Scientist: The target is a tetratrico peptide repeat group 5 domain-containing protein from Alcaligenaceae: MACDVLRVLAYAQLQNNQPGNALTLLTALGYLDGLDVRSRAMKALAQLRGGAPADALATLQEGTDKGEDMPLFNLIRAQAYMKQGQTTLARAAMQRFVSTRDRAPNLSPKR

The starting nanobody, numbered sequentially along its chain, is: DVQLVESGGGLVQPGGSLRLSCAASESIIRISDMAWYRQGPGEQRELVAVITKNGNTAYADSVKGRFTISRDNAKNMVYLLMSNLRPEDTAVYYCNRAYYEPWGQGTQVTVSS

This is the structural model for those sequences.
Amino acid sequence: MACDVLRVLAYAQLQNNQPGNALTLLTALGYLDGLDVRSRAMKALAQLRGGAPADALATLQEGTDKGEDMPLFNLIRAQAYMKQGQTTLARAAMQRFVSTRDRAPNLSPKR
Amino acid sequence: DVQLVESGGGLVQPGGSLRLSCAASESIIRISDMAWYRQGPGEQRELVAVITKNGNTAYADSVKGRFTISRDNAKNMVYLLMSNLRPEDTAVYYCNRAYYEPWGQGTQVTVSS
């Protein structure tokens, strides 16, 4: 209950271009309940929009080290690398984002 | 591709009440987390209230106890009931899905004598 409100408040603060407020909320959520893969992406996005691209990359790496992955990770990496002036890495990350987002080889539900 | 339209604004006296409505072009309200924001003259847009798809709510301190966010999934609507309105509540009010980039036109609320 409280954790779904924290997540939605953080997402709403990102929507409203308040990445500092969002980061505070997502850090609290991480302490209380941990971050799922989407909330980790949102924390990294908050760090990136708050001017901390290295922190964003580190936050995503923590997820990757735990076996987490989603296409949004690569979009955020591309933007973080661009902020750092690392154009080649940004381009490669963007290509991975487009490739994983667009390649849904089976649309049937599976369990 | 979902369009959200705000309505219900108007001119109201201090201490008065208004109910704002947020209508969706598609029946997705019941599966969405929703929020109200406002932007006063010359001010940054601020978050006013949120309602999760599970019905949990939170409010900005400036409106807590005076504003109530609610949803009607059958009618595909979200509402903001504003009571005890003050001149500083004067703003354009926007609804949106949490983390959805396009903003609508909003609805103007003016609290003045």
């Amino acid at each position: 209950m409280a954790c779904d409100v924290l997540r939605v408040l953080a997402y709403a603060q990102l929507q409203n271009n308040q990445p500092g407020n969002a980061l505070t909320l997502l850090t609290a959520l991480g302490y209380l309940d941990g971050l799922d893969v989407r909330s980790r992406a949102m924390k990294a996005l908050a760090q990136l929009r708050g001017g901390a691209p290295a922190d964003a990359l580190a936050t995503l790496q923590e997820g990757t080290d735990k076996g987490e992955d989603m296409p949004l990770f690569n979009l955020i990496r591309a933007q973080a690398y661009m902020k750092q002036g690392q154009t080649t890495l940004a381009r490669a990350a963007m290509q991975r984002f487009v490739s994983t987002r667009d390649r849904a080889p089976n649309l049937s539900p599976k369990r | 591709d979902v369009q959200l339209v705000e309505s219900g604004g108007g001119l109201v006296q201090p201490g008065g009440s208004l109910r704002l409505s947020c209508a969706a072009s598609e029946s997705i309200i019941r599966i969405s987390d929703m929020a109200w924001y406002r932007q006063g003259p010359g001010e940054q847009r601020e978050l006013v209230a949120v309602i999760t798809k599970n019905g949990n709510t939170a409010y900005a301190d400036s409106v807590k106890g005076r504003f109530t966010i609610s949803r009607d999934n059958a009618k595909n609507m979200v509402y903001l009931l504003m009571s005890n309105l003050r001149p500083e509540d004067t703003a354009v009010y926007y609804c949106n899905r949490a983390y959805y980039e396009p903003w609508g036109q909003g609805t103007q609320v003016t609290v003045s004598s």

Where do they meet?

Colleague: Mainly along a target helix running from D4 to N16. The binder's CDR2 covers the D4 end, framework residues Y37, R45 and L47 meet A12, Q13 and N16, and CDR3 lies by Y11 and Q15. All structures and outcomes here are computed, with none checked by experiment.

Scientist: Each mutant is compared with the parent, the best design so far. What does A58V do? The binder's A58, in CDR2, rests against target L9.

Colleague: It ranks far worse, with no reliable binding pose. There may be too little room beside L9 for a branched side chain.

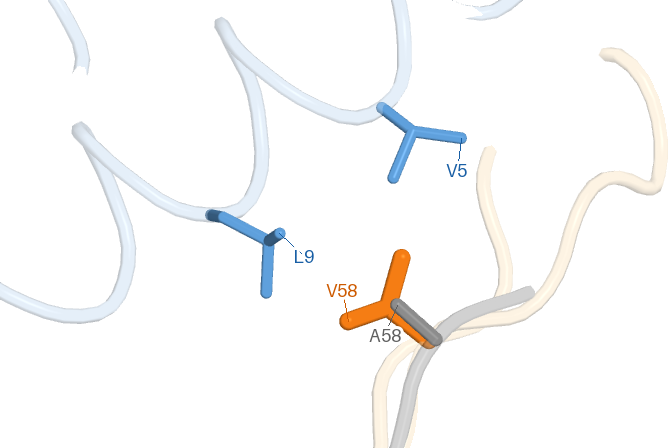
A58V overlaid on the parent's pose near V5 and L9, with the old side chain gray, the new one orange and target residues blue. The close-ups each come from a single predicted structure, whose polar contacts are dashed; some don't hold up in repeat predictions, and the text doesn't count them.

Scientist: And N56I? This CDR2 asparagine hydrogen-bonds to target D4 and touches V5.

Colleague: Far worse, and the binder cannot be placed with confidence. Isoleucine has no side-chain donor for D4, which probably matters.

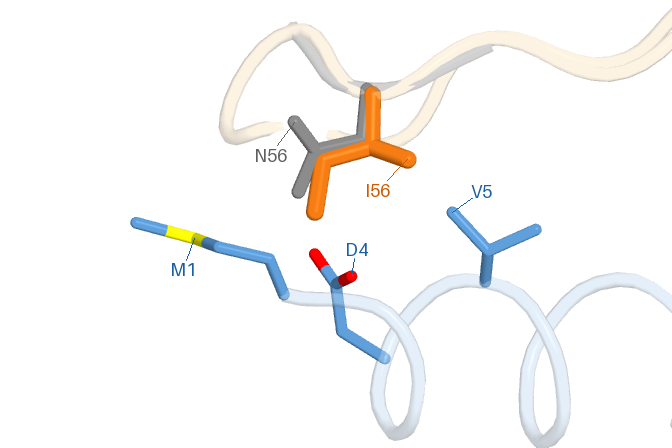
N56I overlaid on the parent's pose near target M1, D4 and V5.

Scientist: What about N54G/Y100R? In CDR2, N54 hydrogen-bonds to target D4; in CDR3, Y100's backbone bonds to target Q15.

Colleague: The mutant ranks worse. Its pose is uncertain, and neither edit can be singled out.

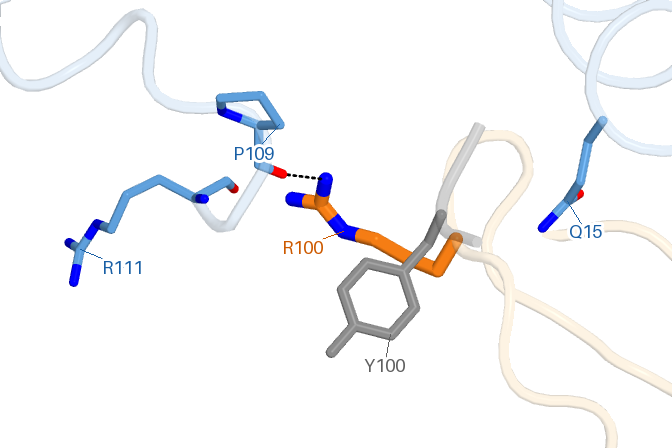
Y100R with target Q15, P109 and R111.

Scientist: Take N56D/Y99D. N56 bonds to target D4, while CDR3's Y99 leans on target Y11 and bonds to Q15 through its backbone.

Colleague: That ranks worse. D56 bonds to the target's M1 backbone but puts a negative charge beside D4, and binder T52 and N54 lose their bonds to D4. D99 gives up Y11 but keeps Q15, where binder R97 adds a backbone bond. Repulsion and lost packing could both contribute.

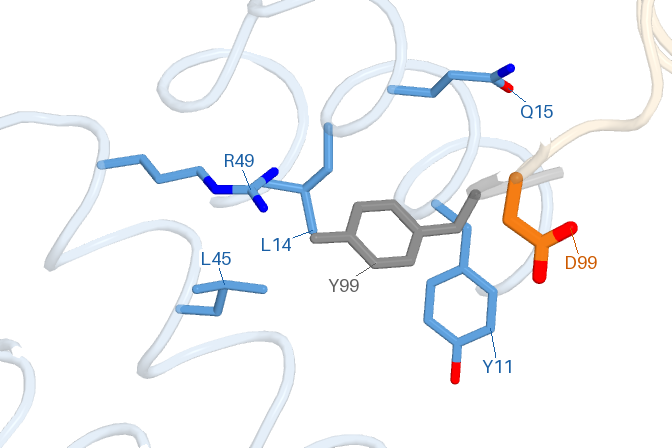
Y99D with target Y11, L14, Q15, L45 and R49.

Scientist: How about T52V/Y100I? CDR2's T52 hydrogen-bonds to target D4 and nestles against V5 and V8; Y100 has its backbone bond to Q15.

Colleague: The pair ranks worse and has no dependable pose. Valine keeps threonine's shape without the hydroxyl that bonds to D4, a plausible cost, though Y100I may share the blame.

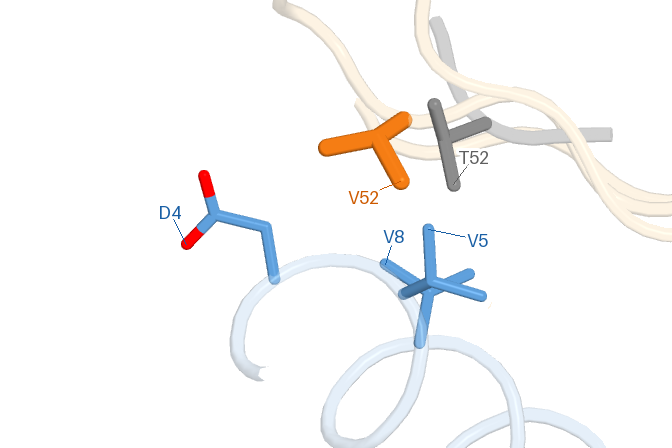
T52V with target D4, V5 and V8.

Scientist: And N54A/Y99I? N54 bonds to target D4, and Y99 contacts Y11 and Q15.

Colleague: This ranks better and becomes the parent. A54 only grazes D4, I99 brushes Q15 and R38, and binder Y100 gains a hydrogen bond to target R49. N54's bond appears dispensable, but I can't say which edit helps.

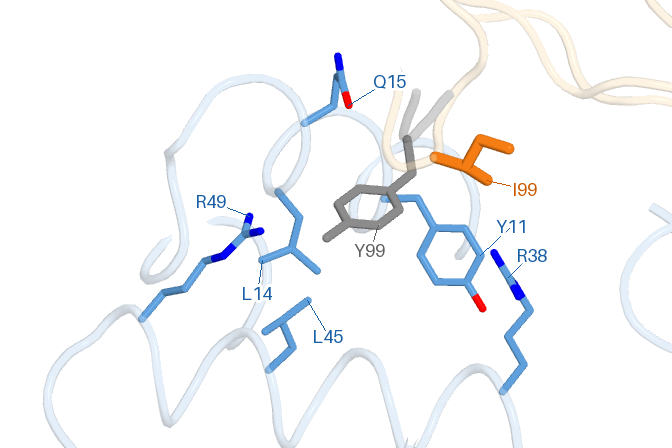
Y99I with target Y11, L14, Q15, R38, L45 and R49.

Scientist: What of I31P, in CDR1? I31 has no lasting contact with the target.

Colleague: It ranks better, so P31 is carried forward. Proline makes no steady contact either. It might stiffen the loop, but the contacts offer no explanation.

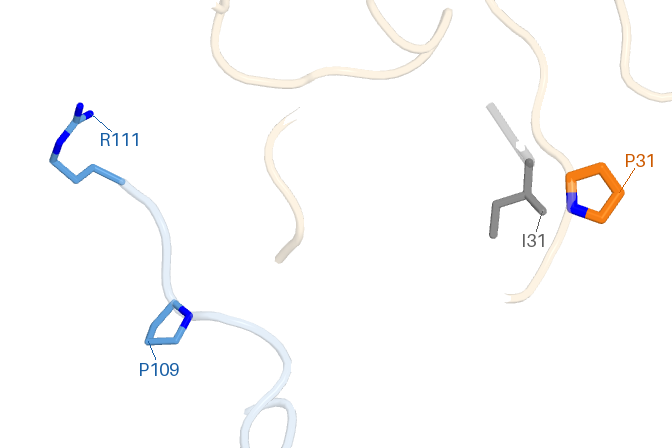
I31P with target P109 and R111.

Scientist: Consider T57D/P102H. T57 in CDR2 skims target V5, and P102 in CDR3 has no regular partner.

Colleague: The mutant ranks far worse. Contacts at both positions are essentially unchanged, so the cause is unclear.

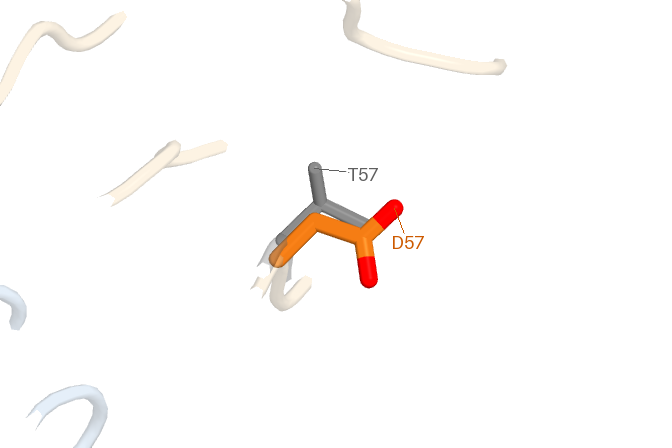
T57D, with no target residue close enough to draw.

Scientist: And V50F/I99L? CDR2's V50 sits against target V8 and L9, and in this parent I99 rests on Y11.

Colleague: Far worse, with no trustworthy pose. Phenylalanine may crowd the helix, though leucine's different branching could also matter.

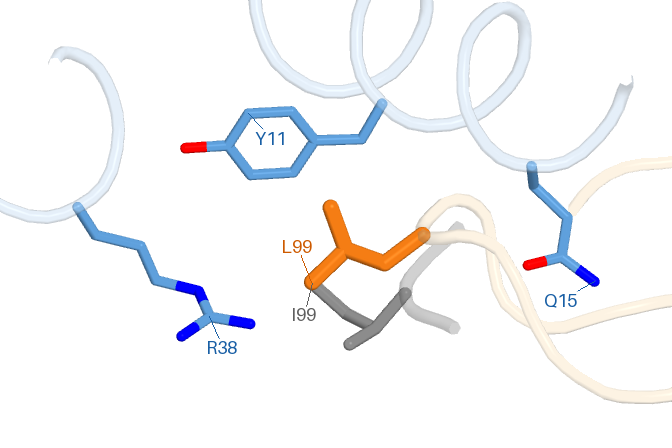
I99L overlaid on the parent's pose near target Y11, Q15 and R38.

Scientist: E101K reverses a charge in CDR3, where E101's backbone bonds to target Q15. How does it fare?

Colleague: It ranks worse. The backbone bond survives, so that doesn't explain it. A positive charge may be less welcome near the target's arginines.

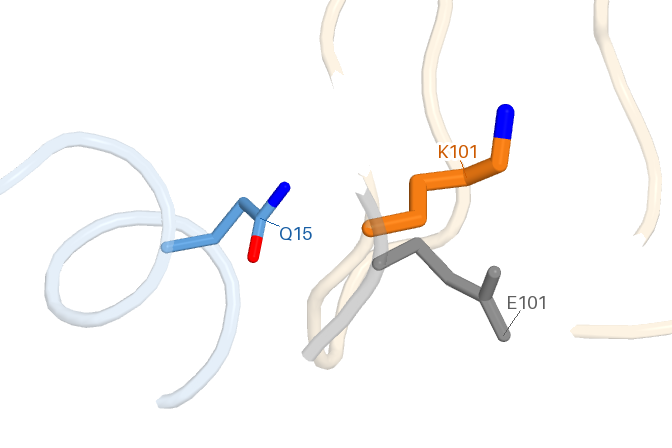
E101K with target Q15.

Scientist: What about T52V/Y100E? T52 contacts target D4, V5 and V8, while Y100 now only brushes Q15.

Colleague: This ranks far worse, and its placement is unreliable. Both mutants containing T52V fall back, which casts suspicion on the missing hydroxyl without isolating it.

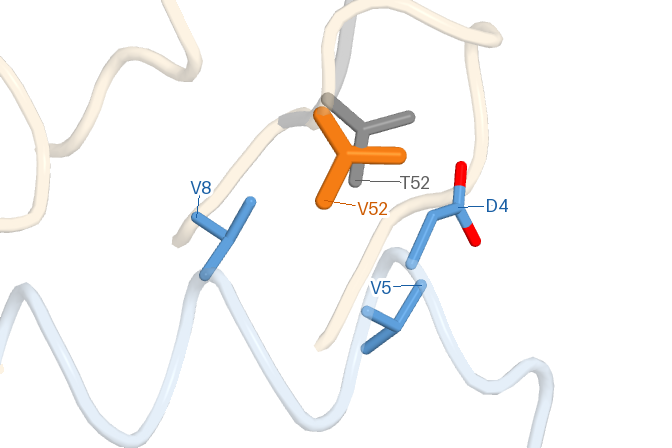
T52V overlaid on the parent's pose near target D4, V5 and V8.

Scientist: And Y100R/E101D? Y100 is in faint contact with target Q15, and E101 bonds to it through the backbone.

Colleague: It ranks about level, so the parent stays. Both new residues make backbone bonds to Q15, but R100 lies near the like-charged target R49. Gain and cost may cancel.

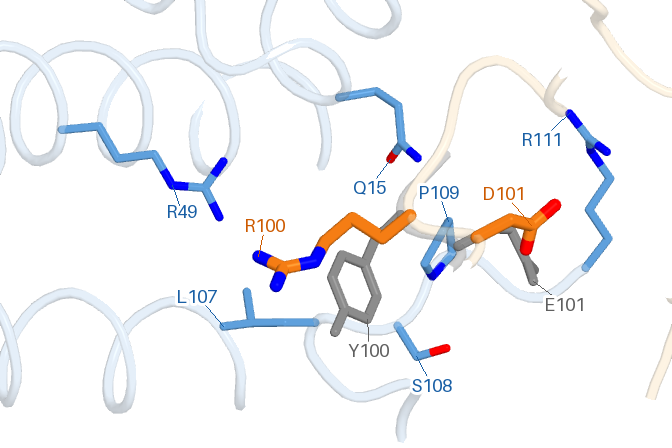
Y100R/E101D with target Q15, R49, L107, S108, P109 and R111.

Scientist: Take T52L/E101Q, replacing the threonine bonded to target D4 and the glutamate whose backbone meets Q15.

Colleague: The pair ranks far worse, without a credible pose. Glutamine could keep a backbone bond, whereas leucine cannot replace a hydroxyl, so I suspect T52L.

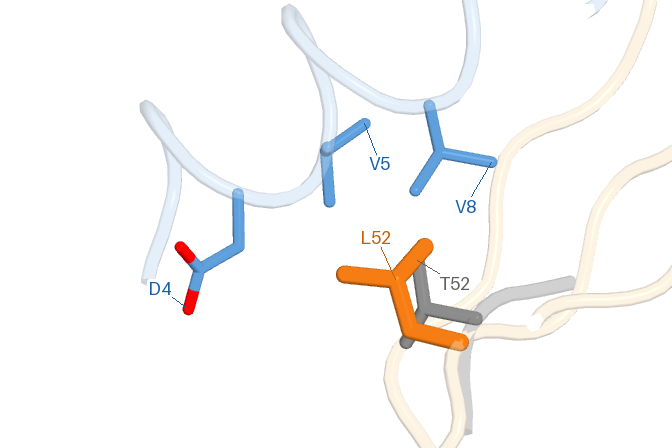
T52L with target D4, V5 and V8.

Scientist: What does P102L do? P102 doesn't consistently touch the target.

Colleague: It ranks worse. Leucine finds no steady partner either. Proline may help shape CDR3, which would also fit the T57D/P102H result.

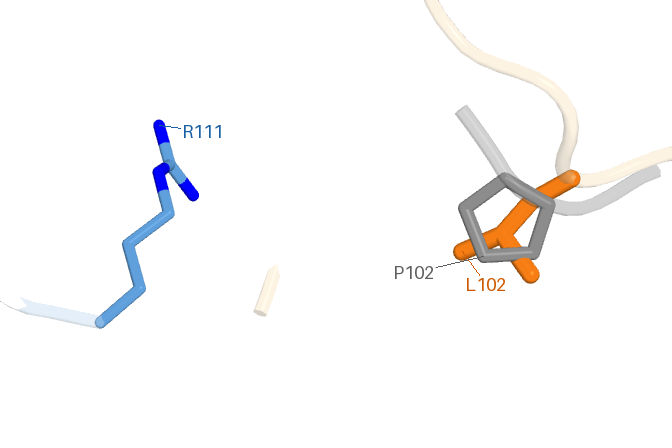
P102L with target R111.

Scientist: How about N96S/Y100F? Both CDR3 residues make only glancing contact with target Q15.

Colleague: That ranks better and is the new parent. S96 hydrogen-bonds to Q15, while F100 bonds to it through the backbone and lays its ring against target L45. A short polar side chain may reach Q15 more neatly, and a nonpolar ring suits leucine, but the credit can't be divided.

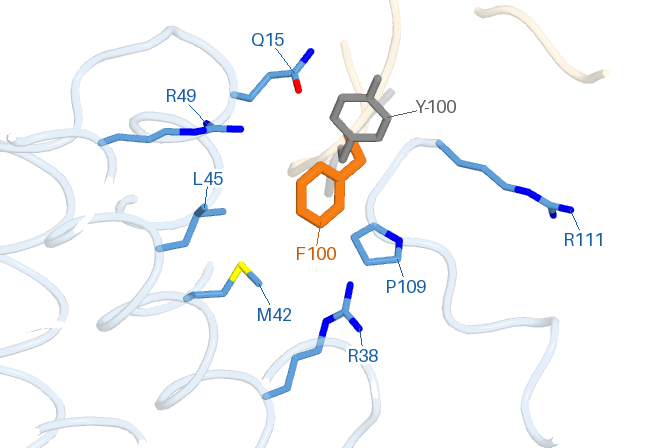
Y100F with target Q15, R38, M42, L45, R49, P109 and R111.

Scientist: And T52L alone? T52 still bonds to target D4 and touches V5 and V8.

Colleague: It ranks far worse, leaving the pose unresolved. This edit is therefore harmful by itself. Since the mutants with similarly sized valine also suffer, losing the hydroxyl is the likeliest shared cause.

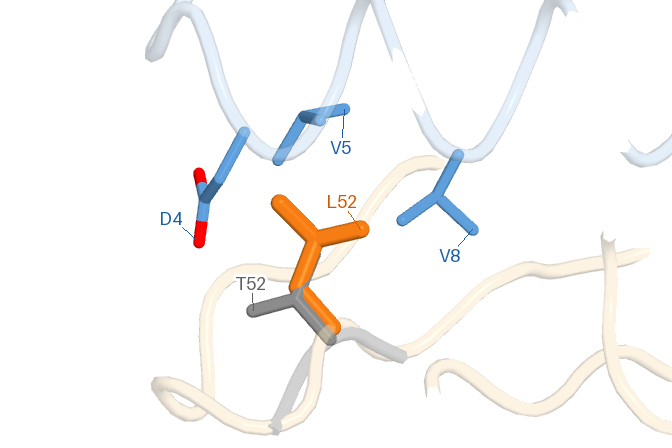
T52L overlaid on the parent's pose near target D4, V5 and V8.

Scientist: What about A98M/E101H in CDR3? A98 grazes target Q15, and E101 has its backbone bond there.

Colleague: The ranking hardly moves, and the parent is kept. M98 reaches target V8, Y11 and A12, and H101 keeps the backbone bond, but binder L47 loses contact with Q13. The extra packing may simply be offset.

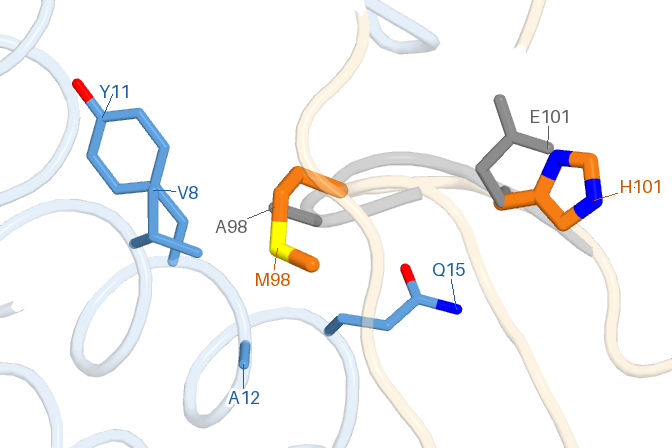
A98M/E101H with target V8, Y11, A12 and Q15.

Scientist: Which design is best overall?

Colleague: I31P/N54A/N96S/Y99I/Y100F, which ranks far better than the start, with moderate confidence in its predicted interface. Its sequence is: DVQLVESGGGLVQPGGSLRLSCAASESIIRPSDMAWYRQGPGEQRELVAVITKAGNTAYADSVKGRFTISRDNAKNMVYLLMSNLRPEDTAVYYCSRAIFEPWGQGTQVTVSS

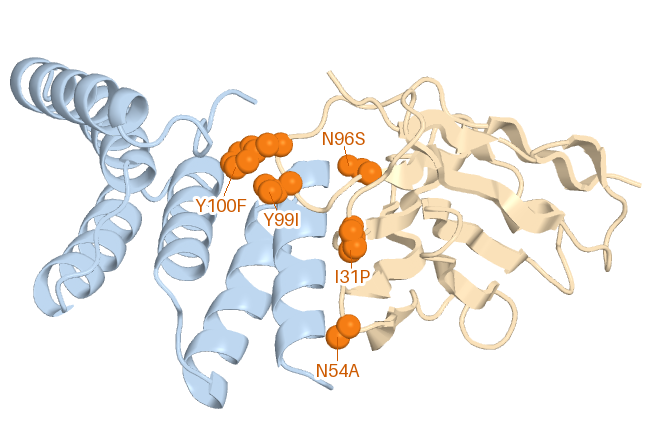
The final complex, with the target pale blue, the binder pale orange and side chains that differ from the start as orange spheres.

Scientist: So what does this target want from a binder?

Colleague: At target D4, the predictions favor neutral hydrogen-bond donors, the binder's T52 and N56, while position 54 can be alanine. Beside target V8 and L9, they favor compact nonpolar residues, V50 and A58. Framework Y37, R45 and L47 hold A12, Q13 and N16, though no mutant tests them.

In CDR3, the favored arrangement surrounds target Q15 with S96, W103 and the backbones of F100 and E101. Nonpolar side chains cover the neighboring surface: I99 against target Y11, L14 and M42, and F100 against L45. Prolines at binder positions 31 and 102 are preferred despite lacking steady contacts.

The predictions argue against hydrophobic replacements at 52 or 56, extra bulk at 58 and lysine at 101. More tentatively, since those edits come in pairs, avoid a large ring at 50 and a negative charge beside the target's D4.